An arginine projects from a helix of human ferredoxin-fold anticodon-binding domain-containing protein 1 (FDXACB1), in the middle of the surface covered by the starting nanobody. Beside that helix lie a short loop and the exposed edge of a strand. All structures and outcomes described here came from computation, and no affinity was measured.

Target sequence: LYPPCYVHDVSFWIDQKKGFDELEFHTVARAVSQDTIISIQFLSRFQHPKTQQVSLCYRLTYQTCDKALTQQQVASMQSQFRKEIQQHLYVIPR

Starting nanobody: QVQLQESGGGLVQPGGSLRLSCAASGFTFSSYSMYWVRQAPEKGLEWVSNINRGGSITFYADSVKGRFTVSRDNAKNTLYLQMNSLKPEDAAQYYCARNVYTYTYEGYLRTATWSYQYRGQGTQVTVSS

This is the structural model for those sequences.
């Protein structure tokens, strides 16, 4: 109700040999957002018919009750999150 | 049953150090990311730090970055928080937590939400000049 809510999607190709650890993904997302993400929604899985590469898409909802987030703060968190998942989860952001 | 027991709090002067410990039992500790959260009077729970299952990935709230270090010893089922350069604003009840993910489904769409449901009684950190 009171503080604004921001929604951002993230999609990425996964490393099928290393696999994708969704719980680790949650941990990274919440930490990079300073625990302001309140939900993470799995949206889709796509497997490229020729290369067999797999991409996943998630929706992140940012909101906090005890301080207002700005659009600039959320954009910065989303940008940093894309870098962190590439480094820690071996994914390639799209 | 999940049990978490924090210890190591106390009274320190600004600039001092404390090391908090959290003994875990009742679950496979090495299978869970662990969290430190704190609560100051008249405030909600504030996330402080977390650490992934293996201990190789750590994150910190901006307010504590560079001063606090989270670590874990999976052989001893123990989570740690080394707190250096303590400030009056760090005074709070500190809890270690294992969060709980709740999943809701709408067709194939899966939404995760969470809580810090599993936490101990906490340990008090007081910083006074």
């Amino acid at each position: 109700l009171y503080p604004p809510c921001y929604v951002h999607d993230v999609s990425f190709w996964i490393d099928q040999k290393k696999g994708f650890d969704e719980l680790e993904f949650h941990t990274v997302a919440r930490a990079v957002s300073q625990d302001t993400i309140i939900s993470i929604q799995f949206l889709s899985r796509f497997q490229h018919p020729k290369t067999q590469q797999v991409s996943l898409c998630y929706r992140l909802t940012y909101q906090t009750c005890d301080k207002a987030l700005t659009q600039q703060q959320v954009a910065s968190m989303q940008s940093q999150f894309r870098k962190e998942i590439q480094q820690h989860l071996y994914v390639i952001p799209r | 049953q999940v049990q978490l027991q924090e210890s190591g709090g106390g009274l320190v002067q600004p600039g001092g150090s404390l090391r908090l410990s959290c003994a875990a039992s009742g679950f496979t500790f090495s299978s869970y990311s662990m969290y430190w959260v704190r609560q100051a009077p008249e405030k909600g729970l504030e996330w402080v730090s977390n650490i992934n299952r293996g201990g190789s990935i750590t994150f910190y709230a901006d307010s504590v970055k560079g001063r606090f270090t989270v670590s874990r010893d999976n052989a001893k089922n123990t989570l740690y928080l080394q707190m250096n350069s303590l400030k009056p604003e760090d005074a709070a009840q500190y809890y270690c937590a294992r969060n709980v993910y709740t999943y809701t489904y709408e067709g194939y769409l899966r939404t995760a939400t969470w809580s810090y449901q599993y936490r101990g009684q906490g340990t008090q950190v007081t910083v006074s000049s």

Residues are numbered sequentially along each chain, without an antibody numbering scheme. The arginine, target R30, was surrounded by binder Y35, Y101, W114 and Y116. The binder's CDR2 lay along the helix, while R110 and A112 in CDR3 paired backbone to backbone with target F42 and I40. This nanobody was the first working design, and each round was judged against the working design of the time.

The first round made Y108I in CDR3, which came out far behind in the prediction. The tyrosine had only grazed target F42 and L43, yet with isoleucine the binder could not be placed reliably. Such light contacts do not explain the loss, although a side chain branched next to the backbone may have disturbed the loop's shape.

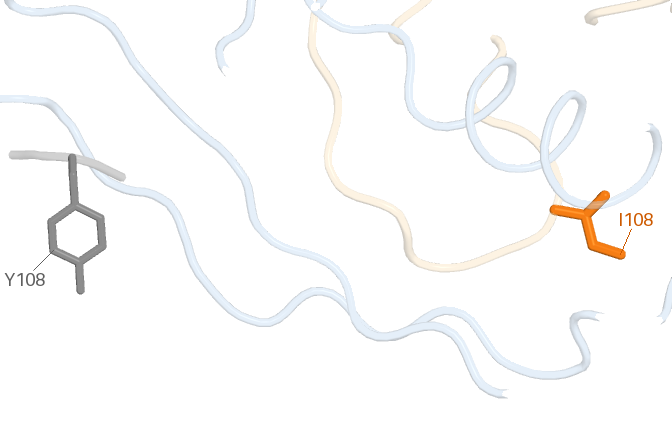
Y108I is shown with the old side chain in gray and the new one in orange; target residues, blue in these close-ups, are too distant to be drawn here. Here and below, any dashes link polar atoms that lie close in one sampled model; the discussion ignores those that don't recur across predictions.

Round two, N50Q in CDR2, came out behind. The asparagine had sat at the edge of contact with target T27 and A31. The longer glutamine pressed against both and hydrogen-bonded to the T27 backbone, but binder N52 lost its hold on target E24, and binder F59 left target V32. The extra length may have displaced neighbouring parts of CDR2.

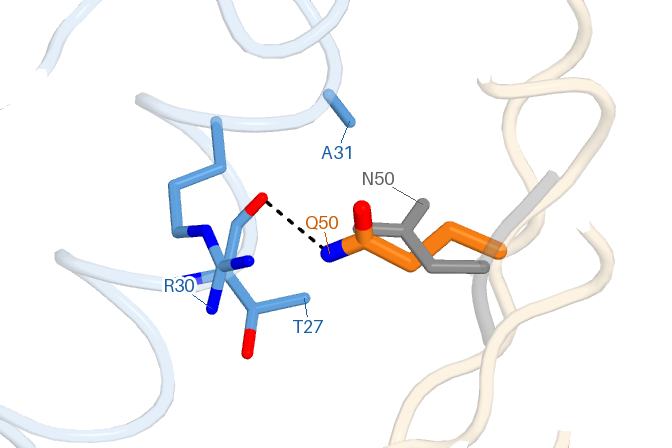
N50Q is shown with target T27, R30 and A31.

In round three, N50M also fell behind. Methionine likewise settled against target T27 and A31. Despite some gains elsewhere, the backbone hydrogen bonds linking binder Y60 and D62 to target Q34 disappeared, as did the contact between binder W47 and target D35. Again, a longer side chain seemed to gain contact at its neighbours' expense.

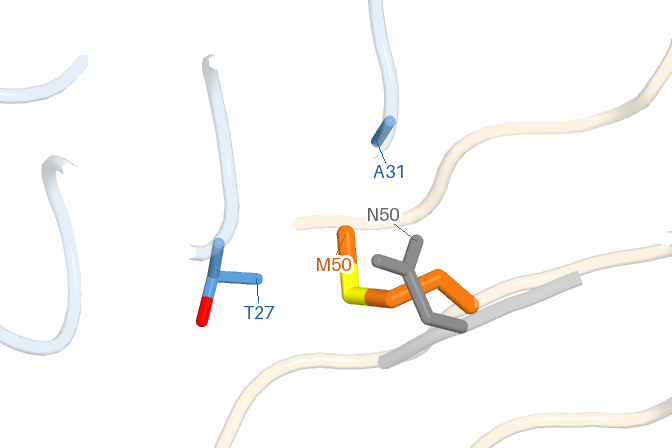
N50M appears beside target T27 and A31.

Round four tried N50T, which came out ahead and became the working design. Threonine only brushed target T27 and A31, as asparagine had, so the contacts do not account for the gain. Taken together, the edits at this position suggest that a compact side chain let the surrounding residues sit better on the helix.

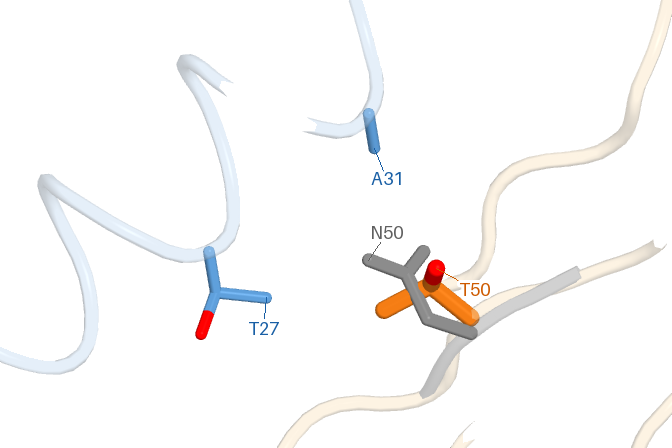
N50T is drawn with target T27 and A31.

With T113S in round five, the prediction dropped far behind. This CDR3 threonine had rested against target S39, and the serine variant gave no dependable model of the complex. Serine keeps the hydroxyl but lacks the methyl group, which may have mattered both for packing and for keeping the backbone extended beside the target strand.

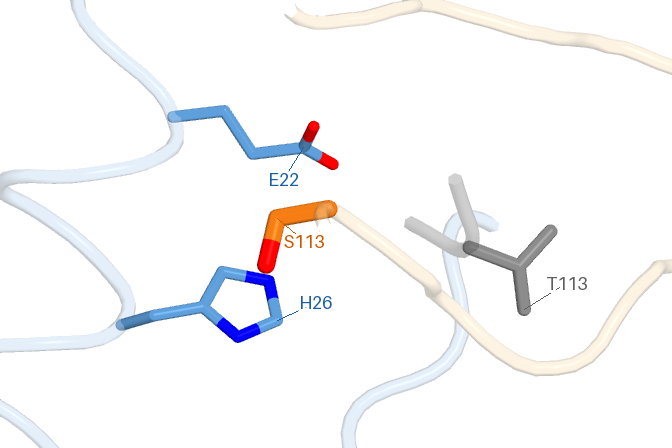
T113S is shown near target E22 and H26, with the old binder laid onto the new pose.

Round six combined R53E+F59V+L109F and finished far behind. In CDR2, R53 had formed salt bridges with target D21 and E24, and F59 had covered target V28, A31 and V32. In CDR3, L109 had leaned on target L43. The variant's placement was too uncertain for new contacts to be read. Repulsion between the new glutamate and the acidic patch is plausible, but no single edit can be blamed.

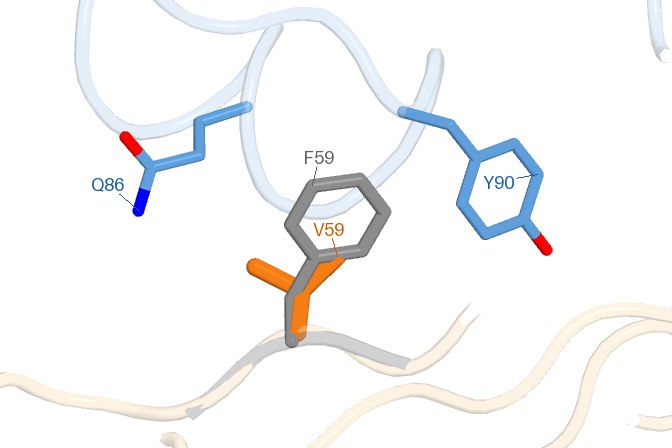
F59V is shown near target Q86 and Y90, with the old binder laid onto the new pose.

Round seven combined S33A+F59Y+L109V and came out slightly ahead. In CDR1, alanine gave up the serine's hydrogen bond to target T27. Tyrosine kept the ring's contacts with target V28, A31 and V32 and reached target E84 with a hydrogen bond, while valine lay against target Q41 as well as L43. Binder R53 lost its salt bridge to target E24. The small net gain belonged to the set, and all three edits joined N50T in the working design.

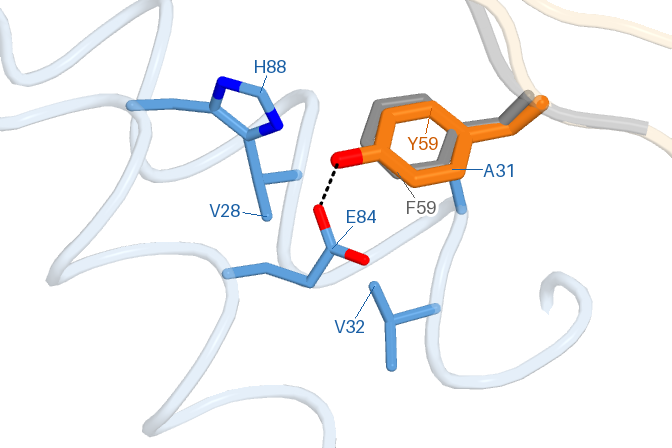
F59Y is drawn among target V28, A31, V32, E84 and H88.

The edit in round eight, N99F in CDR3, fell behind in the prediction. Asparagine had hydrogen-bonded to target R30, whereas phenylalanine could only lie against it. An aromatic ring can be a good partner for arginine, but here it apparently did not make up for the lost polar bond.

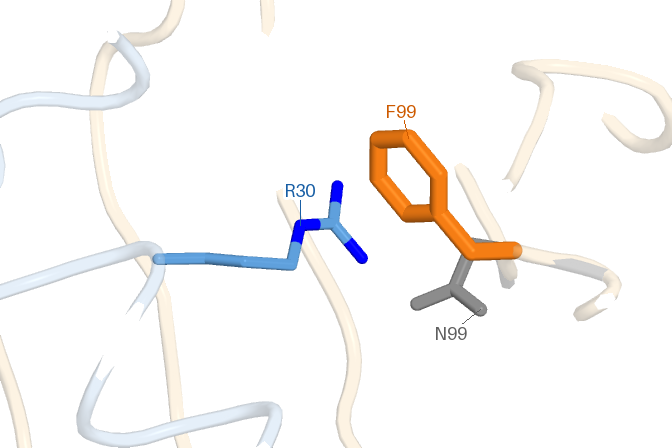
N99F appears with target R30.

A33K, in round nine, landed far behind. Alanine had made only faint contact with target T27, and no trustworthy arrangement of the complex emerged with lysine. Although acidic target residues were nearby, a position that had accommodated serine and alanine probably lacked room for so long a side chain.

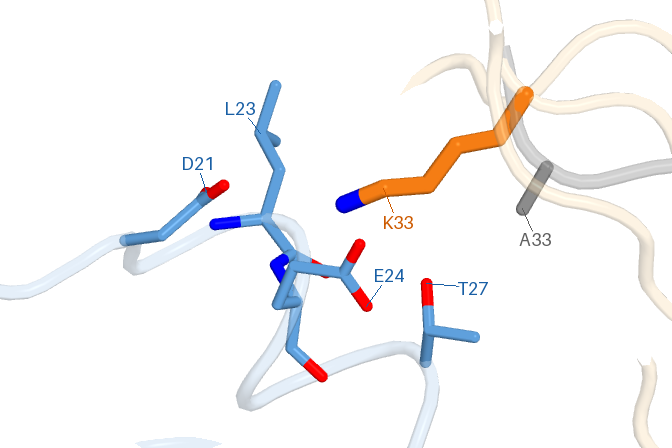
A33K is shown with target D21, L23, E24 and T27.

Round ten made N99G and came out behind. With no side chain, glycine lost the hydrogen bond to target R30 and kept no lasting contact with the target. Binder Y35 also let go of R30, which suggests that position 99 helped organize the residues around the arginine.

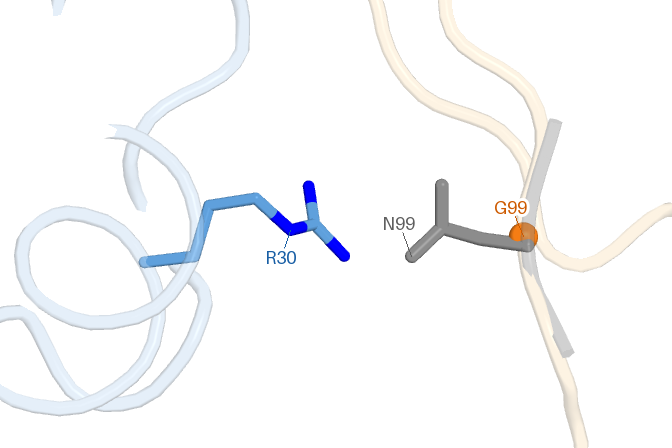
N99G is drawn beside target R30.

In round eleven, N99S edged slightly ahead and was carried into the working design. Serine preserved the hydrogen bond to target R30. In addition, binder Y116 regained a hydrogen bond to that arginine, and binder A33 settled onto target T27. Compared with phenylalanine and glycine, a small polar side chain seemed to suit this spot, with serine perhaps leaving its neighbours more room than asparagine.

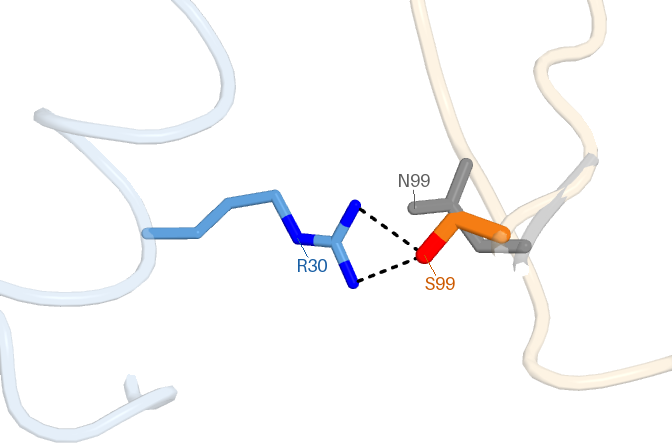
N99S is shown with target R30.

Y108M, in round twelve, finished about level and was not kept. Methionine skimmed target F42 much as tyrosine had. The aromatic ring therefore looked dispensable, and the earlier result with isoleucine may have reflected its branched shape, although that edit was made on a different working design.

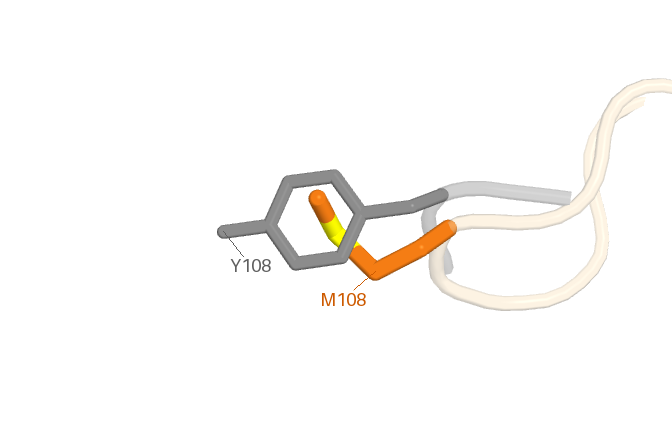
Y108M is shown with no target residue near enough to be drawn.

Round thirteen introduced W114Q in CDR3, and the variant came out behind. Tryptophan had spanned target R30 and the stretch from I37 to I40, whereas glutamine reached only R30. Binder Y35 again lost its contacts with the arginine. The broad indole ring probably filled the space between helix and strand in a way that a slender polar side chain could not.

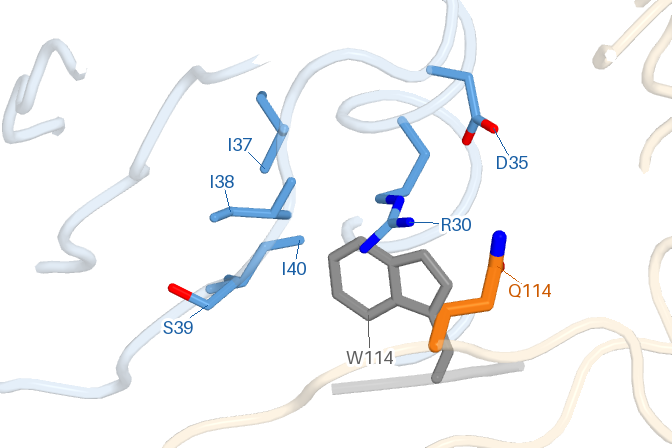
W114Q is drawn with target R30, D35, I37, I38, S39 and I40.

With Y59N in round fourteen, the prediction was essentially unchanged, and the working design kept its tyrosine. Asparagine gave up target V28, V32 and E84 but stayed against A31 and hydrogen-bonded to its backbone. Among other shifts, binder R53 recovered its salt bridge to target E24. These polar gains may have offset the loss of the ring.

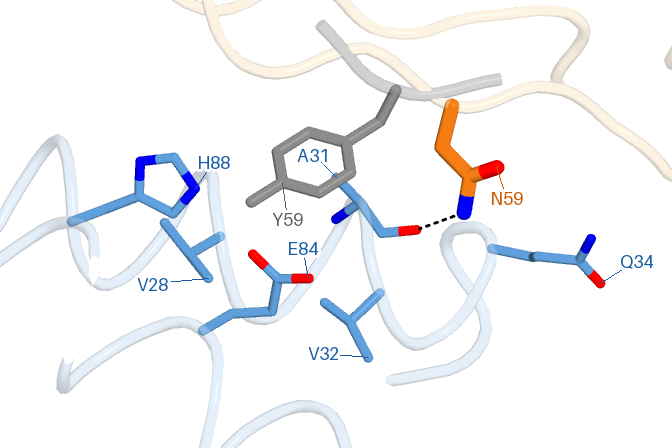
Y59N appears among target V28, A31, V32, Q34, E84 and H88.

The best design overall carried S33A+N50T+F59Y+N99S+L109V and came out far ahead of the starting nanobody in the prediction, with a confidently modelled interface.

Final sequence: QVQLQESGGGLVQPGGSLRLSCAASGFTFSSYAMYWVRQAPEKGLEWVSTINRGGSITYYADSVKGRFTVSRDNAKNTLYLQMNSLKPEDAAQYYCARSVYTYTYEGYVRTATWSYQYRGQGTQVTVSS

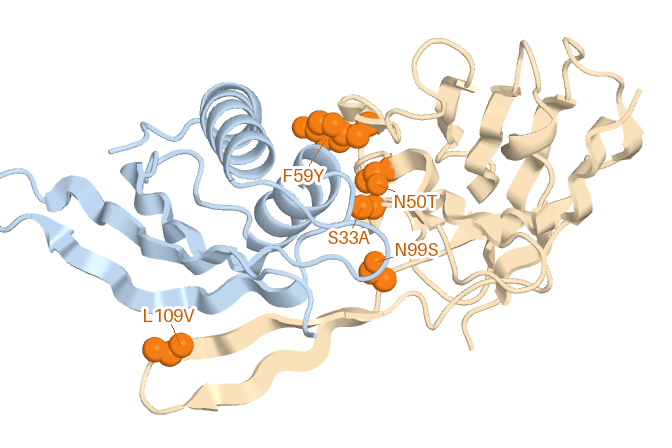
The whole final complex is shown with the target in pale blue, the binder in pale orange and the side chains that differ from the start as orange spheres.

The predictions favored a binder that surrounded target R30 with hydrogen-bonding partners: tyrosines at 35, 101 and 116, and a small polar residue at 99. They also favored a broad ring at binder 114 and threonine at 113, next to the CDR3 backbone that paired with the target strand. Binder positions 33 and 50, facing the helix, did best with compact side chains, while 59 accepted either tyrosine over the hydrophobic patch or asparagine bonded to the target backbone. Binder R53 and R110 met target D21 and E22 with opposite charge, although neither was tested alone. The predictions disfavored long side chains at 33 or 50, phenylalanine or glycine at 99, isoleucine at 108, serine at 113 and glutamine at 114.